Engineer: A lysine in a target loop meets four binder side chains at once in the starting model. The target is a copper amine oxidase-like N-terminal domain-containing protein from Lentisphaera, possibly just one domain, and the binder is a nanobody, numbered sequentially rather than by an antibody scheme.

Target: MRKNILIFALLSALSFSCINTPANLKNEEGQYVARNGKVIVHLDKQATDLFYPSLKYLADDLGAQITYSSKTKLAMQGKLDKGYEVSIELEQKLKSVCEVRVYSSRHKKPNDILSNQVISELLPLLQ

Starting nanobody: QVQLVESGGGLVQAGGSLRLSCAASRSTFIVLTMGWYRQAPGKQRELVADIDIGGDTNYADSVKGRFTIARDNAKNTAYLQMNSLKPEDTAVYYCNALILSGSLQNLWGQGTQVTVSS

Modelled complex:
Amino acid sequence: MRKNILIFALLSALSFSCINTPANLKNEEGQYVARNGKVIVHLDKQATDLFYPSLKYLADDLGAQITYSSKTKLAMQGKLDKGYEVSIELEQKLKSVCEVRVYSSRHKKPNDILSNQVISELLPLLQ
Amino acid sequence: QVQLVESGGGLVQAGGSLRLSCAASRSTFIVLTMGWYRQAPGKQRELVADIDIGGDTNYADSVKGRFTIARDNAKNTAYLQMNSLKPEDTAVYYCNALILSGSLQNLWGQGTQVTVSS
């Protein structure tokens, strides 16, 4: 039915607008920017589908030693050389919206640079 | 592909000072941590000091208050100022860089001899 095409286009536009969260801002190059070691991104995905790809990235690509992972809590943490740590959390906010949270630290202090790099490498793998 | 260019070192009397430099070649990789390790004959290699890209420093207890590490991110260059040198500081000093290019990789310099005579 032709009416459903217009409704679908409006819903797509509304979905795009509803994804606009103030959690993190992009810089002038369109990249997410961490604050206090944390980057928060919203994806039109199911959080449960993103768990193992995120864990694989953390363990295999980044090379972290996994110190915590829980498919029930949709969370993982790994340790890296020189006192770095990375945490990734996934949360289903809406039926179609997964929140991805990356936090990085060095010696327990927030690290924006590592979180920015992690999210830039992780997001392409999740889409 | 990333290379470390080391400079500084040499022979100095106890109480003297030296400054080491280590530059990472330009690359698309992020140089996350830069620093020095040292190894004296018959001993294990030990951390001297490092500094991450955000300025967070870490020092071995044996050098705290005498050595200062600093970094110029625009040049991907680290500097180790070594003051109040002791004969026990005699070692080969190796620049180390931790780079991030999808994975973390350690790069090592060729080493620079520092000799402190009494």

What surrounds that lysine?

Analyst: It is K82, held by binder T33, Y37, N96 and L98. The target also presents Y84, basic R106 and K109, and helices bearing L62, I113 and L114. Every structure and effect here is computed rather than measured, by comparing predicted interfaces. Each trial alters the best design so far, called the reference.

Engineer: Does the first trial, D56E+L98V, bind less or more avidly than the start?

Analyst: Far less avidly, by prediction. Binder D56 in CDR2 makes salt bridges to target R106 and K109, while L98 in CDR3 rests on target K82 and Y84. The variant has no reliable pose, so neither substitution can be singled out.

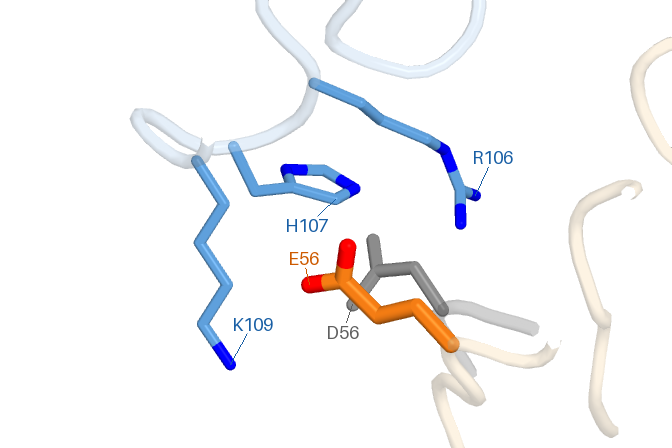
D56E beside target R106, H107 and K109, with the old side chain gray, the new one orange and target residues blue. Here and below, any dashes link polar atoms that lie close in one sampled model; some don't hold up in repeat predictions, and the text doesn't count them.

Engineer: Say what L98Q+G102Q does to the interaction.

Analyst: It loosens the predicted interaction greatly, leaving placement uncertain. Glutamine makes position 98 polar and may restrict the CDR3 glycine position, whose backbone hydrogen-bonds to target E121. Either could matter.

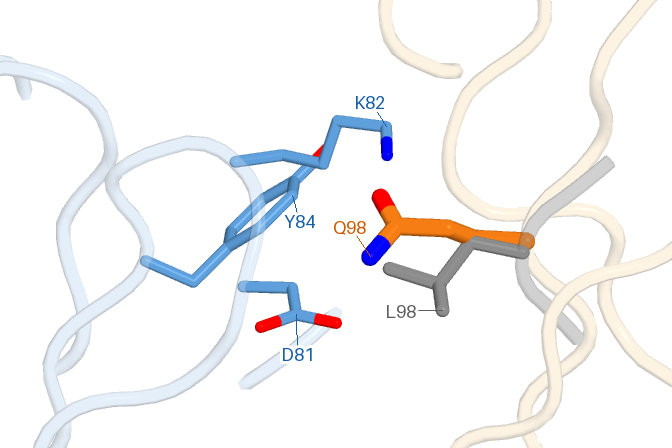
L98Q with target D81, K82 and Y84.

Engineer: Does L32N+T33I bind less well?

Analyst: Yes, it is expected to bind far less well. Both CDR1 residues meet target Y84, L32 by packing and T33 by a hydrogen bond. The pair gives up a hydrophobic side chain and a hydroxyl, and no dependable pose emerges.

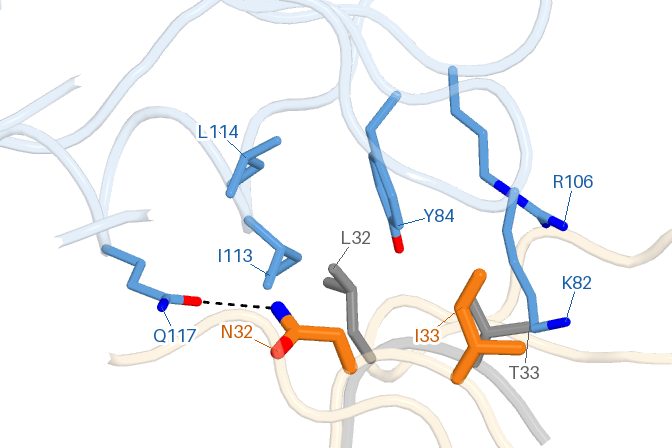
L32N+T33I with target K82, Y84, R106, I113, L114 and Q117.

Engineer: Verdict on L100F?

Analyst: Beneficial in the model, and it becomes the reference. In CDR3, leucine packs only against target Q117, whereas phenylalanine also reaches L62, L114 and E121. The broader ring probably covers hydrophobic helix surface that leucine leaves exposed.

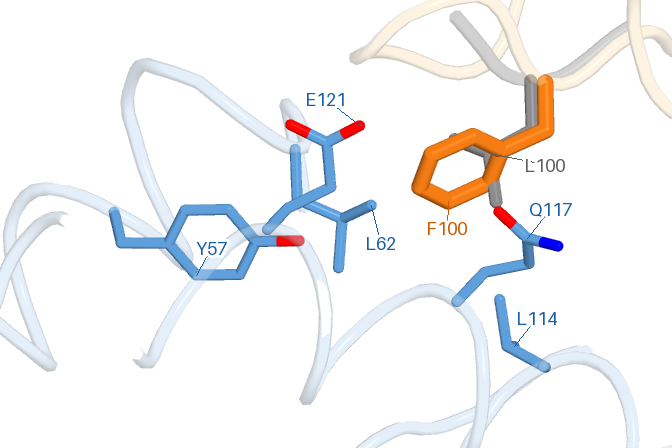
L100F among target Y57, L62, L114, Q117 and E121.

Engineer: Is N96Y+L98I a weaker or stronger binder?

Analyst: Much weaker, as predicted. Binder N96 hydrogen-bonds to target K82, and L98 packs against it. A bulky ring and a differently branched neighbour might crowd the lysine, but there is no trustworthy pose to check.

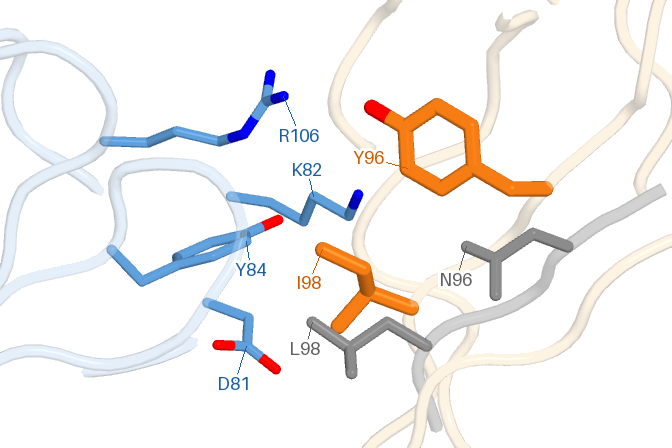
N96Y+L98I with target D81, K82, Y84 and R106.

Engineer: What does D56E+G102L do?

Analyst: It sharply loosens the modelled interaction. The longer acid keeps the salt bridge to target K109 but loses both links to R106, the salt bridge and a backbone hydrogen bond. Leucine 102 only grazes target D61. Binder L104 gains contact with target L62, evidently without compensating.

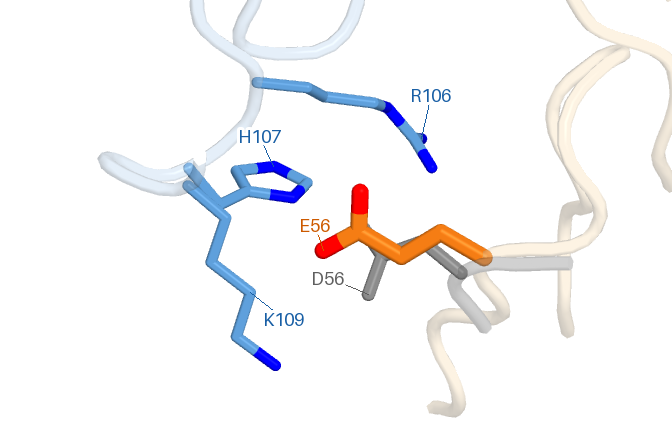
D56E with target R106, H107 and K109.

Engineer: Does L32M+S103K bind less well than the reference?

Analyst: No, it is predicted to bind better, and both substitutions are kept. Methionine retains target Y84 and extends to I113 and L114, as suits a long, flexible hydrophobic chain. In CDR3, lysine packs on target D61 and L62, which serine only brushes. Either or both may account for the gain.

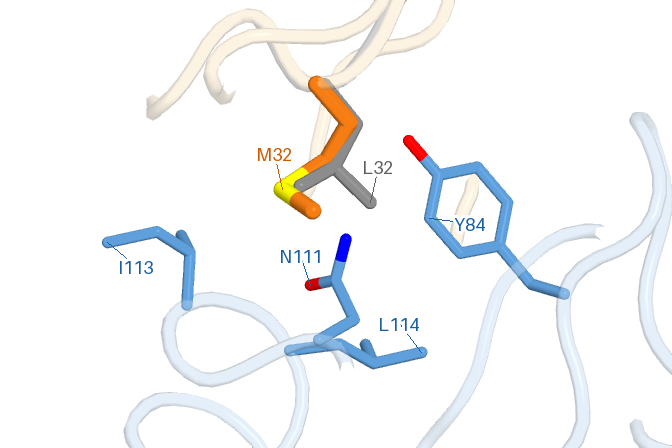
L32M with target Y84, N111, I113 and L114.

Engineer: Your verdict on L104W?

Analyst: Strongly detrimental in the prediction. This CDR3 leucine sits on target L80, while tryptophan lies against L114 instead. Binder F100 loses target L114, and binder K103 loses target L62. The large ring seems to displace its neighbours.

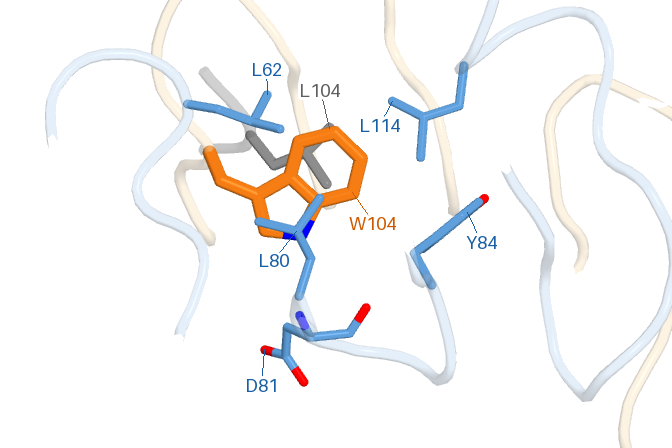
L104W among target L62, L80, D81, Y84 and L114.

Engineer: Does D56N+F100L bind less or more avidly?

Analyst: The model says far less avidly. Asparagine keeps only a hydrogen bond to target K109, and leucine loses target L62 and E121. Binder D52 picks up a salt bridge to target R106, but contacts with target N111 and H107 disappear, as does binder K103's packing on L62. The damage is widespread and cannot be assigned to one substitution.

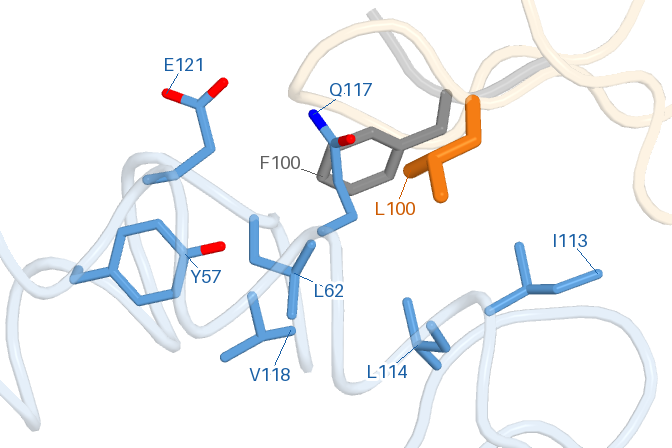
F100L with target Y57, L62, I113, L114, Q117, V118 and E121.

Engineer: Say what D56E+N58Y does.

Analyst: It loosens the computed interaction. Glutamate holds target K109 and the backbone hydrogen bond to R106, but loses the R106 salt bridge. Tyrosine in CDR2 packs on target H107 as asparagine does, adding no partner. Binder K103 also slips off target L62.

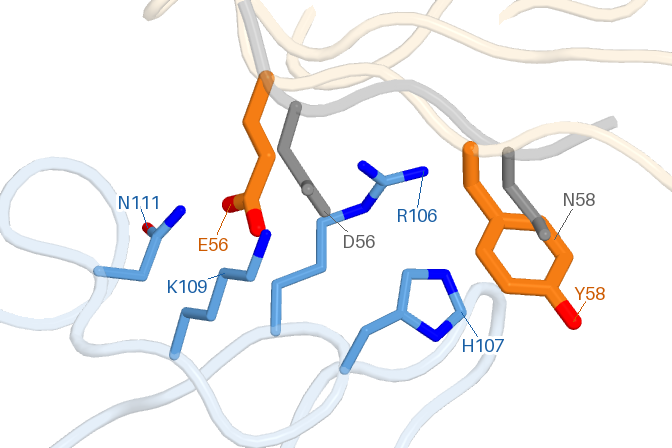
D56E+N58Y with target R106, H107, K109 and N111.

Engineer: Does M32V bind less well?

Analyst: Yes, far less well in the prediction. Valine still touches target Y84 but falls short of I113 and L114. Binder F100 loses L114 too, and D52 stops packing on target R106, although binder N58 gains a hydrogen bond to H107. This lone substitution suggests that position 32 needs reach as well as hydrophobicity.

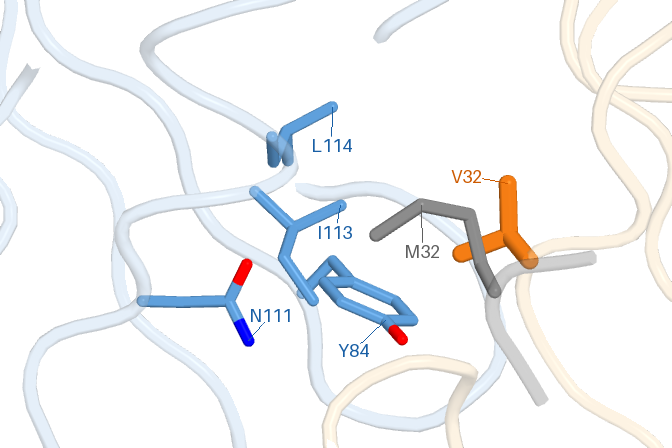
M32V with target Y84, N111, I113 and L114.

Engineer: Verdict on N58K+F100L?

Analyst: Detrimental, as modelled. Lysine keeps the packing on target H107, though it brings positive charge toward a basic patch. Leucine retains only target Q117. Losing the ring is a plausible cause, given the earlier L100F result, but lysine may contribute.

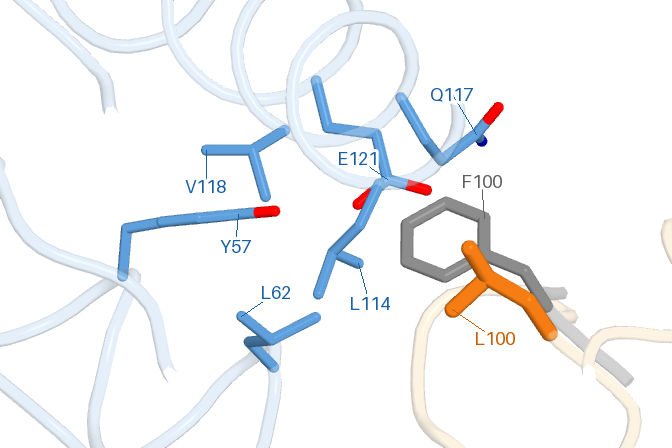
F100L with target Y57, L62, L114, Q117, V118 and E121.

Engineer: Is G54T+Q105V less or more avid?

Analyst: More avid by prediction, so it is the new reference. Threonine in CDR2 lightly touches target N111 and I113, where glycine has no lasting contact. Position 105 in CDR3 makes none before or after. These contacts do little to explain the gain.

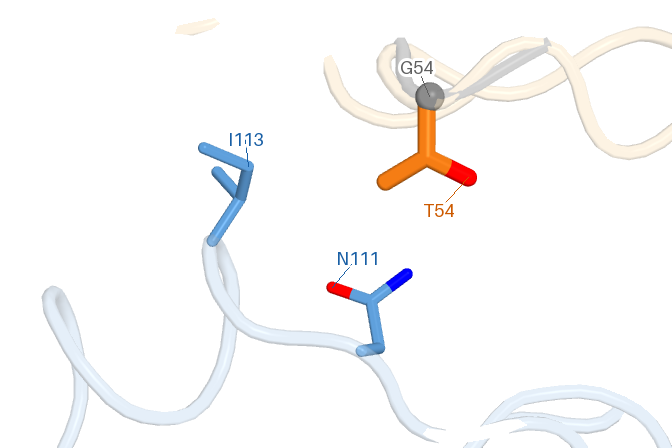
G54T with target N111 and I113.

Engineer: What happens to the interaction with N96Y+F100P?

Analyst: It is predicted to loosen greatly, with no credible pose. Tyrosine replaces a small hydrogen-bonding partner of target K82. Proline removes the ring from the helical patch and constrains the CDR3 backbone. Either could be disruptive.

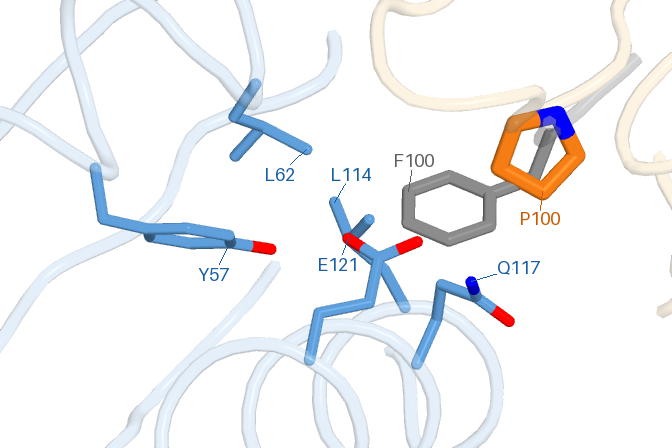
F100P with target Y57, L62, L114, Q117 and E121.

Engineer: Does D56V+L98E bind less well?

Analyst: No, it binds better in the model, and both carry forward. Glutamate 98 gives up target Y84 but forms a salt bridge with K82, despite lying near the like-charged target D81. Valine 56 loses its salt bridges, yet keeps the backbone hydrogen bond to target R106 and packs on K109.

Binder D52 now forms a salt bridge with R106, surrendering hydrogen bonds to target Y84 and N111. Binder M32 gains a backbone hydrogen bond to Y84, and T54 packs on N111. The credit cannot be divided, but an acid at 56 appears dispensable in this setting.

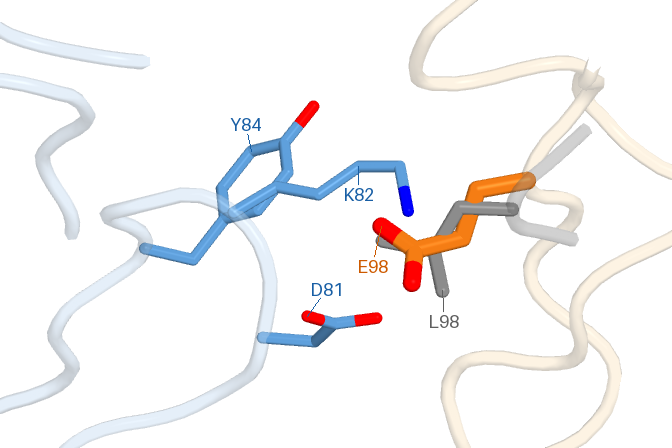
L98E with target D81, K82 and Y84.

Engineer: And the verdict on F100L+L104V?

Analyst: Strongly detrimental by prediction. Both substitutions shrink hydrophobic CDR3 side chains, one on the target helices and one on target L80 and Y84. Lost packing is a reasonable guess, though the variant's pose is too uncertain to show it.

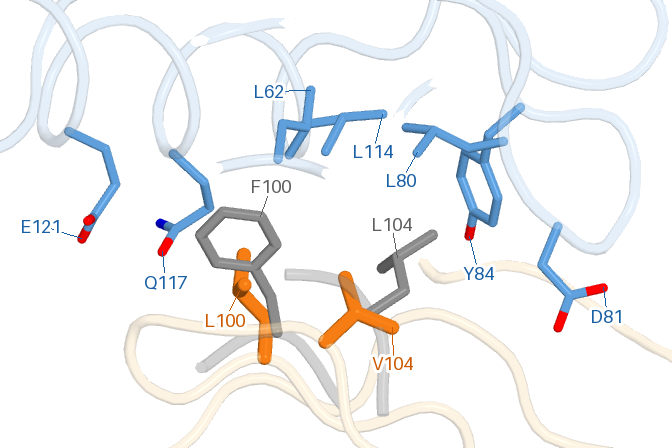
F100L+L104V laid onto the earlier design's pose, with target L62, L80, D81, Y84, L114, Q117 and E121.

Engineer: Does T33D bind less or more avidly?

Analyst: Far less avidly, the model predicts, and without a settled pose. Threonine packs on target K82 and donates or accepts a hydrogen bond with Y84. An acid might seem to suit the lysine, but aspartate lacks threonine's methyl and hydroxyl, and adds charge where binder E98 already engages K82. That may explain the loss.

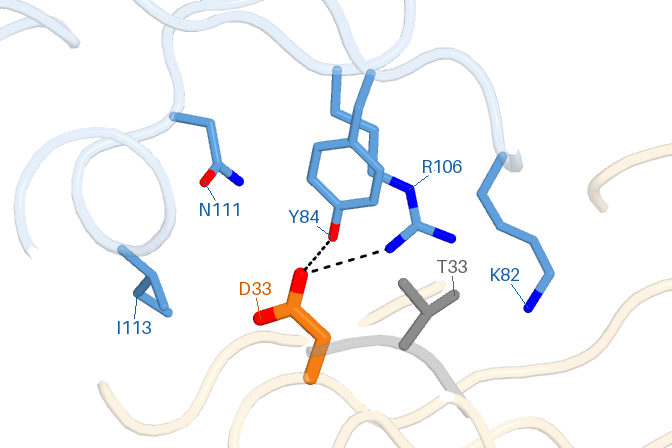
T33D with target K82, Y84, R106, N111 and I113.

Engineer: Which design is best overall?

Analyst: The one carrying L32M+G54T+D56V+L98E+L100F+S103K+Q105V. Its modelled interface is confident, and it is predicted to bind far better than the start.

Final nanobody: QVQLVESGGGLVQAGGSLRLSCAASRSTFIVMTMGWYRQAPGKQRELVADIDITGVTNYADSVKGRFTIARDNAKNTAYLQMNSLKPEDTAVYYCNAEIFSGKLVNLWGQGTQVTVSS

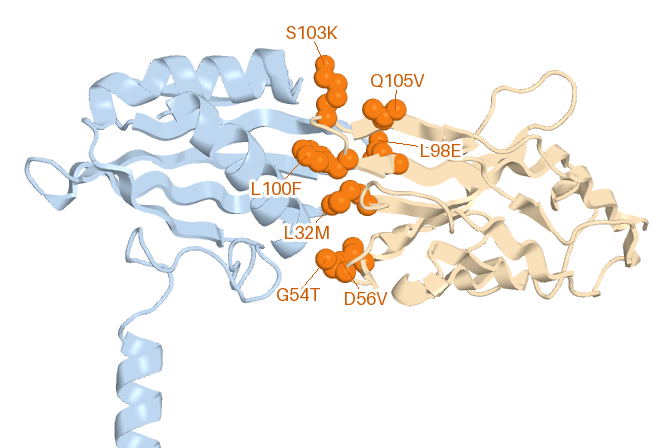
The final complex, with the target pale blue, the binder pale orange and side chains that differ from the start as orange spheres.

Engineer: What does this target want from a binder?

Analyst: The predictions favor hydrophobic side chains of the proper reach: an aromatic ring at binder 100 over target L62 and L114, methionine at 32 spanning target Y84, I113 and L114, and leucine at 104 on target L80.

Around target K82, they favor threonine at binder 33, with hydrogen bonds from binder Y37, N96 and N106 and a salt bridge from E98. Target R106 is served by binder acids D50 and D52 and the backbone at 56. Support for V56, E98, T54, K103 and V105 comes only from paired substitutions.

They disfavor valine at 32, aspartate at 33, tryptophan at 104 and a smaller side chain at 100. Glutamate at 56 and tyrosine at 96 also appear only in designs predicted to be weaker, though never alone.